Q: The target is an esterase family protein from Paenibacillaceae: MSVQPFPFFSGALYQRKLCNVYLPPSYDASPDRRYPVIYLLHGLYGHEASWLMKGNAEATLDAMIASGQLRESIVVMPSDGGYGQGTFYINWYNGGGRFEDYLLYDLIPAIDREFRTVADRSGRAVSGLSMGGYGAFMLALRNPELFGAAASISGALMSTALMTEDLLRTEISRMIGPLQGPYVREHDLHVLASRRVREAQRPALHFNCGTSDYLYPLNTAYKVLLDQLGYAHEYFEFEGEHNWDYFGTHLKEALRFIEQYFAQA

The starting nanobody, numbered sequentially along its chain, is: QLQLVESGGGLVQAGGSMRLSCAASGTIHKLIAGWHRQAPGKQRELVAKIFLGMISYDDSVKGRFTISRDNTKNTVYLQMNSLKVEDTAVYYCAAVDASDRVKTYWGQGTQVTVSS

Computed backbone of the complex, before any changes:
Amino acid sequence: MSVQPFPFFSGALYQRKLCNVYLPPSYDASPDRRYPVIYLLHGLYGHEASWLMKGNAEATLDAMIASGQLRESIVVMPSDGGYGQGTFYINWYNGGGRFEDYLLYDLIPAIDREFRTVADRSGRAVSGLSMGGYGAFMLALRNPELFGAAASISGALMSTALMTEDLLRTEISRMIGPLQGPYVREHDLHVLASRRVREAQRPALHFNCGTSDYLYPLNTAYKVLLDQLGYAHEYFEFEGEHNWDYFGTHLKEALRFIEQYFAQA
Amino acid sequence: QLQLVESGGGLVQAGGSMRLSCAASGTIHKLIAGWHRQAPGKQRELVAKIFLGMISYDDSVKGRFTISRDNTKNTVYLQMNSLKVEDTAVYYCAAVDASDRVKTYWGQGTQVTVSS
């Protein structure tokens, strides 16, 4: 039972990075067994220990595996690749960091090399909260060949209209470039879902949000969009605000959805 | 009708502290919240803002002012420390509601006067 640190080198960021890896109970005793992998992303101001320290993730994983609600899985808790406020898990337009590439081309290969994973989309899912909920959907929808399922908890599921608000301009332009440009569209979850809806490899999507969360309207708007597109999804809402009590409590719904995907893949 | 109402302004000596509050009269999902100020004869300028928890400050107030919010009270705060005469202005709160994404709401403003 155990969570261990895993250092690795990121060529995309030209830095050594650290993540925390949860290994399932049978891992050491079952050398021929391979396990699906769940990447679990933190929110703003977070780091690779946030889910463990604030979200009770180890206890939730232990309980769900023991009860059979989640198959034994490897769970990887990386940093967003940066420092300070948050990277949104994207390659920044201004050259400030290739944070998507760090996850896709440095972290995932390092995990598949070091641990006994099911190293394809049938065994790879991504989840996260807030900024990490955006990251989970963005990574999966942009890379359906790598991730078969994504689950967002209180995610910043933004639309293009909000990206044009003048109060957002400075921070957003560094990350996704000119607000009227094509890079904005390549990172807009509404556009990405529209492109994927008719594809056989489209990721399975789950999202949930607290009804008193200031991001609640973004989540309900995304649900309306997916309904209009005919993109199959699971959406839940519960009482709660934008805080770790909510995120930690409702991690189990995200993990249960991912289990359903693993069982059918 | 949704309204933002500032409070906490007034007169303070240079070097002192003051906390401004901005409350909403109804439900608002503040995707963006911020404080602006307008000194006599000058244009309104951004002081501090929060977007998804990302905080930005104007360089002139960094280290002295702190923006925060309490979502349970639907309130945004600006804690102003080490006040200077140059901070004298009408302070306005502003918010963009996640439900009405293209509309910025503004308060009526509260006067802050810093005396030497």

A: All structures and outcomes here are computed rather than measured, with each swap's effect inferred from how a structure prediction model scores the interface.

Q: What does G53E do in the binder's CDR2?

A: Computed binding stays about level, so the start remains the running best. Like glycine, Glu53 makes a backbone hydrogen bond to target Tyr45, which needs no particular side chain. Elsewhere, binder Asn71 gains contact with target Tyr214, while binder Leu52 leaves target Met158.

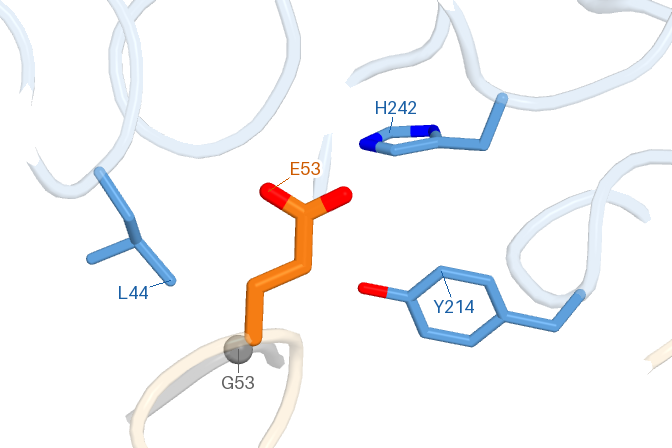
G53E is shown with the old side chain gray, the new one orange, and target Leu44, Tyr214 and His242 blue. Dashes in these pictures mark polar contacts in a single prediction; the text counts only contacts that most of the models share.

Q: How about K30F in CDR1 with L52M in CDR2?

A: This design is a better predicted binder and becomes the running best. Met52 keeps leucine's contacts with target Phe88, Ala156 and Met158 and also reaches Tyr214, which binder position 30 only grazes as either lysine or phenylalanine. Binder Arg101 gains target Leu218, and binder Ser56 loses its hydrogen bond to target Glu171. Methionine's flexible reach may explain the gain, but neither swap is tested alone.

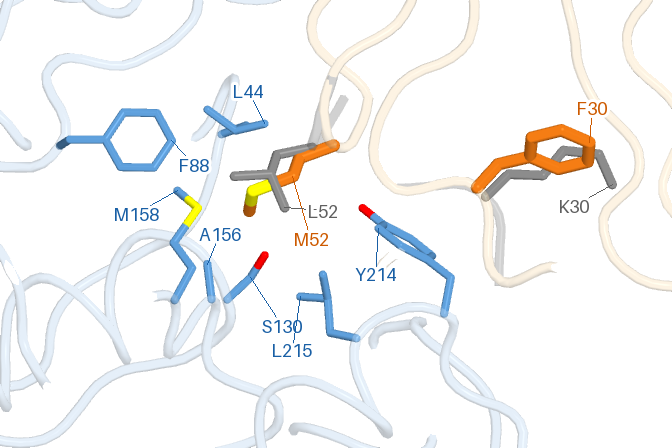
L52M and K30F appear with target Leu44, Phe88, Ser130, Ala156, Met158, Tyr214 and Leu215.

Q: What comes of adding M54N in CDR2 and S99R in CDR3?

A: Computed binding goes down sharply, and both are dropped. In the running best, Met54 rests against target Leu44, Gln85 and Phe88, while binder Ser99 just brushes target Pro217. The variant cannot be placed reliably, so its contacts are unknown. A short, polar asparagine may suit that largely nonpolar patch badly, though the arginine could also be responsible.

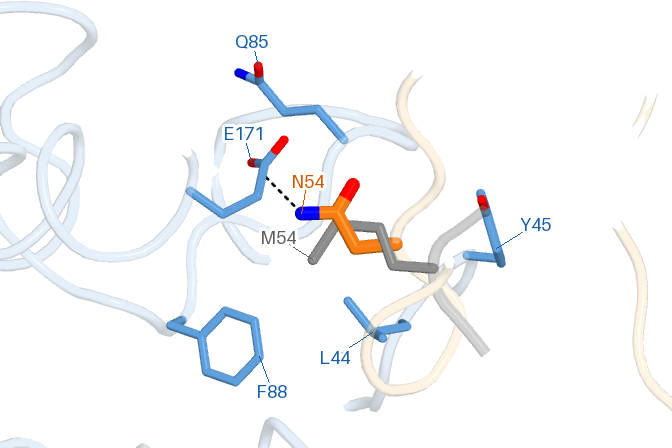
M54N is drawn with target Leu44, Tyr45, Gln85, Phe88 and Glu171.

Q: And L31Y in CDR1 together with G53F?

A: The calculation strongly disfavors the pair, so the running best stands. Beforehand, Leu31 lightly touches target Leu215 and Leu218, and the binder's Gly53 backbone bonds to target Tyr45. Afterward, no trustworthy arrangement emerges. Either aromatic ring might crowd the interface.

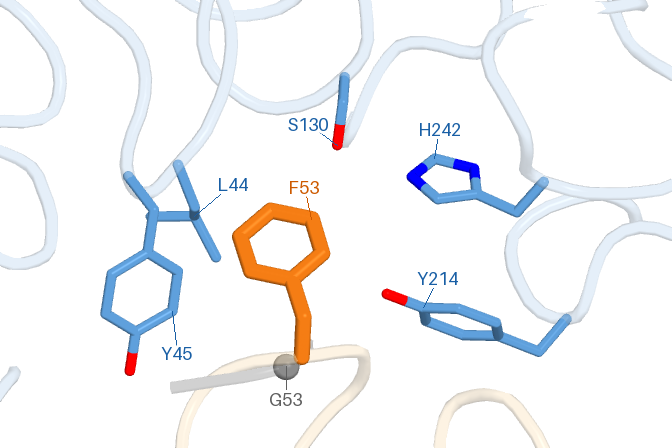
G53F is laid onto the earlier design's pose beside target Leu44, Tyr45, Ser130, Tyr214 and His242.

Q: What about G53Y with A98I in CDR3?

A: These swaps are expected to hurt a great deal, and neither is kept. They replace small residues lying against the target: Gly53 at target Tyr45, and Ala98 at target Pro217 and Leu218. Excess bulk is a plausible cause, but the variant's placement is too uncertain to show it at either site.

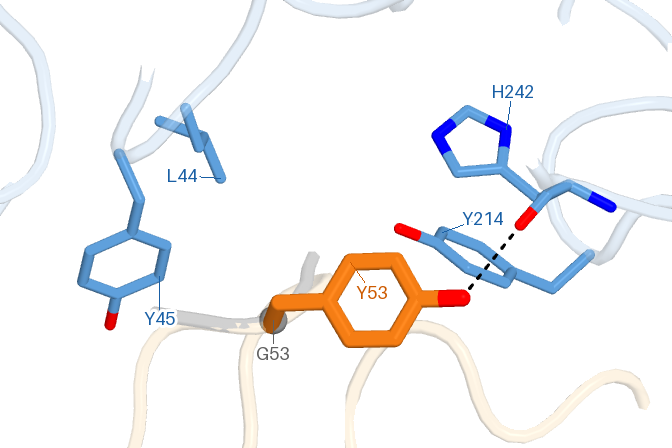
G53Y is shown with target Leu44, Tyr45, Tyr214 and His242.

Q: How does M54H fare alongside T104N in CDR3?

A: It is a far poorer predicted binder, leaving the running best unchanged. At stake are Met54's packing with target Leu44, Gln85 and Phe88 and the hydrogen bond from binder Thr104 to target Glu165. Histidine is stiffer and more polar than methionine, and asparagine positions its polar atoms differently from threonine. Either could matter, and there is no dependable modelled complex to settle it.

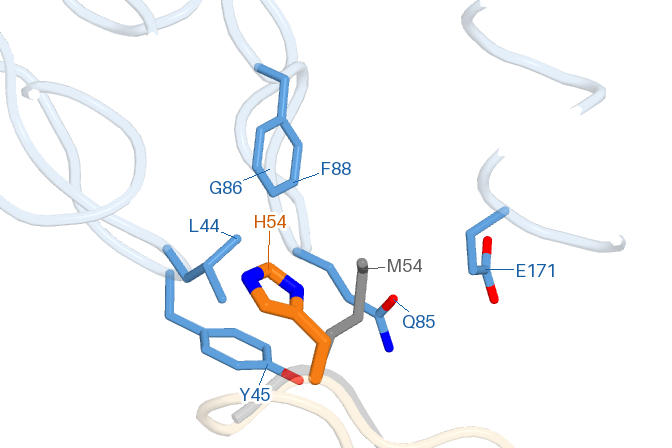
M54H is overlaid on the earlier design's pose with target Leu44, Tyr45, Gln85, Gly86, Phe88 and Glu171.

Q: What happens with R101P in CDR3?

A: Computed binding goes up, making this the running best. Arg101 lies against target Leu218, whereas proline only skims target Leu162 and Glu165, so the contacts don't explain the gain. Proline restricts the backbone and may hold the loop in a suitable shape.

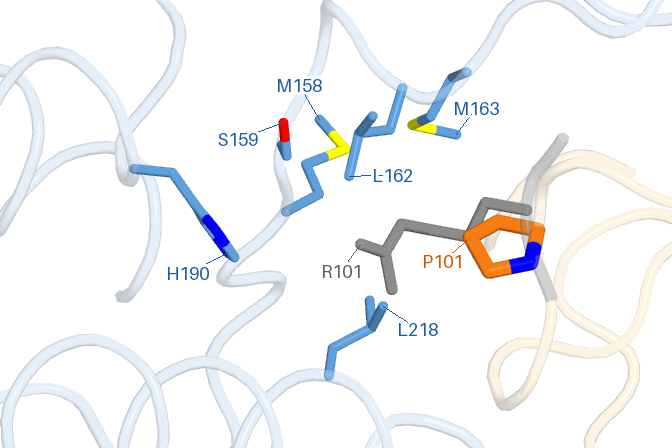
R101P appears among target Met158, Ser159, Leu162, Met163, His190 and Leu218.

Q: And S56D in CDR2?

A: The score hardly moves, and serine stays. In the current running best, Ser56 again hydrogen-bonds to target Glu171. Aspartate instead puts a negative charge near that glutamate, while binder Pro101 picks up target Met163. Any repulsion seems mild or offset.

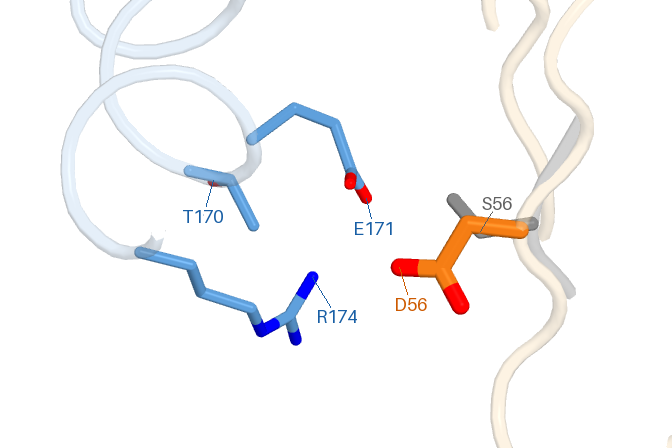
S56D is drawn beside target Thr170, Glu171 and Arg174.

Q: What does M54T do by itself?

A: It is inferior by the score, so methionine is retained. Where Met54 fits against target Leu44, Gln85 and Phe88, threonine makes only glancing contact with Leu44, Tyr45 and Gln85. Binder Ile55 also loses a backbone hydrogen bond to target Gln85. This isolated swap suggests that the patch needs a long nonpolar side chain, consistent with the asparagine and histidine designs.

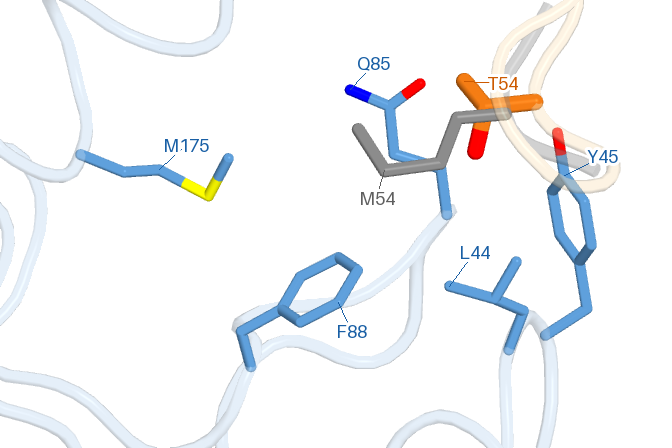
M54T is shown with target Leu44, Tyr45, Gln85, Phe88 and Met175.

Q: How does S56H compare?

A: It is expected neither to help nor to hurt, and the running best holds. Serine's hydrogen bond to target Glu171 gives way to a faint touch from histidine. Taken with the aspartate result, this suggests that the bond contributes little.

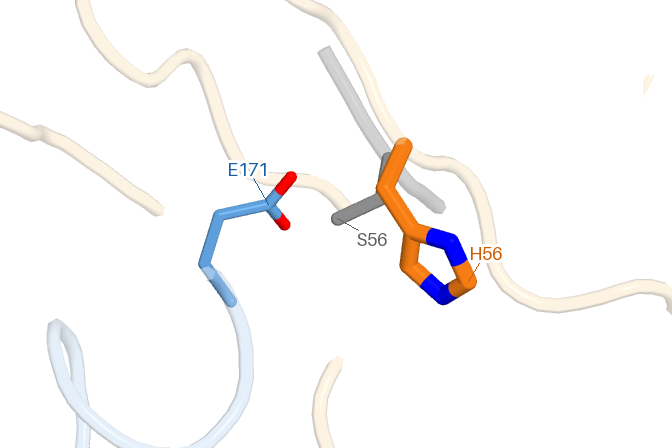
S56H appears next to target Glu171.

Q: What does G53E do on the present running best?

A: Here the calculation favors it, and it is carried forward. In place of glycine's backbone bond to target Tyr45, the glutamate hydrogen-bonds to target Tyr214 and lies against it. Binder Met52 gains contact with target Leu44 and Tyr214, and binder Val96 with target Thr164. Binder Phe51 leaves target Ile172, and framework Arg69 of the binder loses its hydrogen bond to Tyr214.

A carboxylate is a good partner for a tyrosine hydroxyl. Since the same swap is neutral on the starting design, the intervening swaps may be what lets this pair meet.

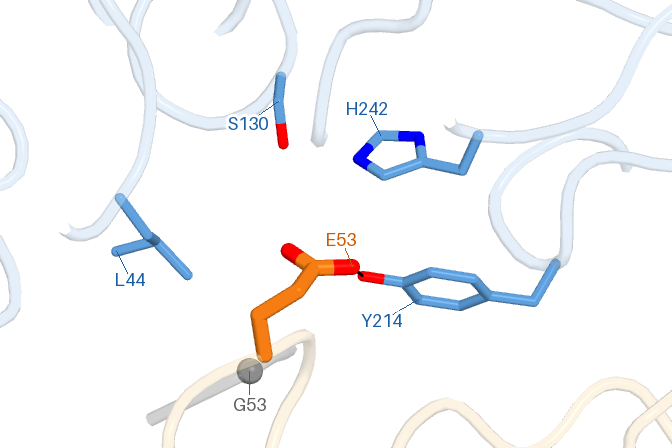
G53E is drawn with target Leu44, Ser130, Tyr214 and His242.

Q: What about A94V at the base of CDR3?

A: Predicted binding is essentially unchanged, so alanine remains. Both side chains contact target Leu167. With valine, binder Thr104 loses its own contact with that leucine and its hydrogen bonds to target Thr164 and Asp166, so those interactions may be dispensable or compensated.

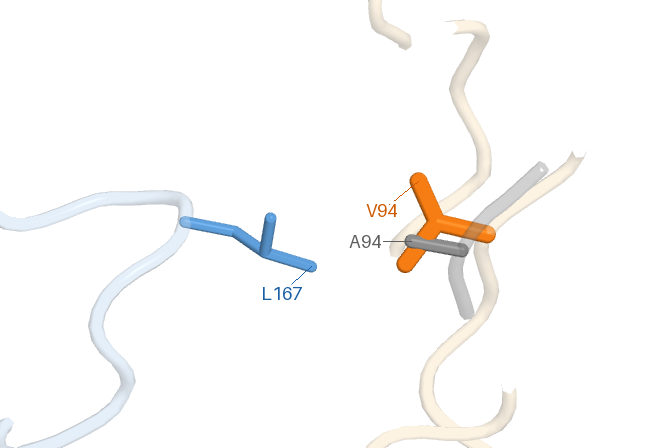
A94V is shown beside target Leu167.

Q: And I32A in CDR1?

A: This design is superior by the score and takes over as the running best. Ile32 touches target Leu167 and Leu168, while alanine keeps only Leu167. However, binder Leu31 now meets target Leu168, binder Phe51 regains target Ile172, and binder Val96 shifts from target Thr164 to Glu165. Phe51 gives up target Met158, and binder Pro101 loses a backbone hydrogen bond with Thr164. The smaller side chain may let its neighbors settle better around the target's helical leucines.

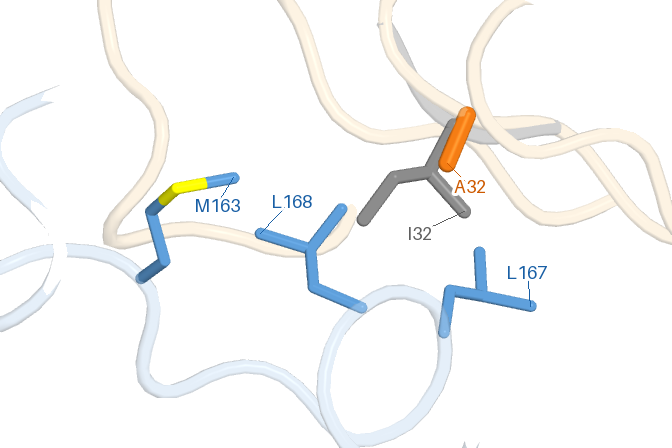
I32A appears with target Met163, Leu167 and Leu168.

Q: What follows from E53R combined with S99D?

A: Computed binding falls steeply, and neither swap is adopted. Arg53 trades glutamate's interactions with target Tyr214 for packing against target Leu44, a bond from its own backbone to Tyr45 and a hydrogen bond to the His242 backbone. Binder Asp99 rests on target Pro217, as serine does.

Elsewhere, binder Leu31 loses target Leu168, and binder Thr104 loses its backbone bond to target Glu165, although binder Phe51 and Ile55 gain target Met158 and Tyr45, respectively. Losing the tyrosine pairing may be costly, but the new charge at position 99 cannot be ruled out.

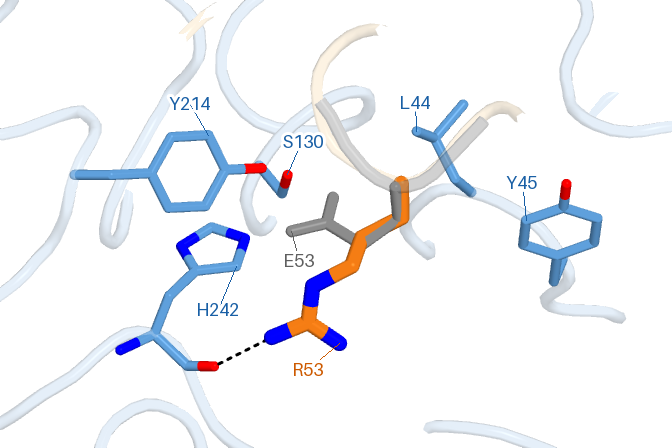
E53R is drawn with target Leu44, Tyr45, Ser130, Tyr214 and His242.

Q: Which design ranks highest overall?

A: The one carrying K30F, I32A, L52M, G53E and R101P is a far better predicted binder than the start, with a confidently modelled interface. Its sequence is: QLQLVESGGGLVQAGGSMRLSCAASGTIHFLAAGWHRQAPGKQRELVAKIFMEMISYDDSVKGRFTISRDNTKNTVYLQMNSLKVEDTAVYYCAAVDASDPVKTYWGQGTQVTVSS

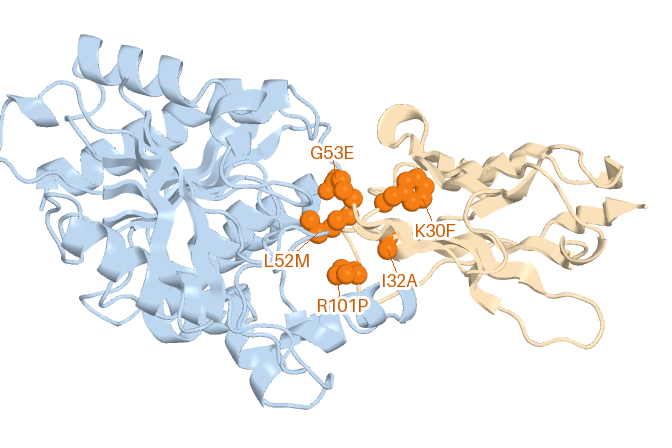
The whole final complex has the target pale blue and the binder pale orange, with side chains that differ from the start as orange spheres.

Q: So what does this target want from a binder?

A: The predictions favor long, flexible nonpolar side chains in CDR2 against target Leu44 and Phe88. Binder Met54 has the clearest support, while Met52 is favored only as part of a pair with Phe30. Between the methionines, glutamate at 53 is preferred when it can engage target Tyr214. Alanine at binder position 32 and proline at 101 are each expected to help.

The modelled interface also rests on nonpolar binder Leu31, Phe51 and Val96 around target Leu168, a salt bridge from binder Lys49 to target Glu171, and hydrogen bonds from binder Thr104 to target Glu165. Binder His29 and Ala98 cover target Pro217. None of these is swapped alone, so their individual worth is uncertain.

The calculation disfavors threonine at binder position 54, and strongly disfavors the paired designs with asparagine or histidine there, or an aromatic residue or arginine at 53, though their partner swaps may share the blame. The swaps at 56 and 94 make little predicted difference.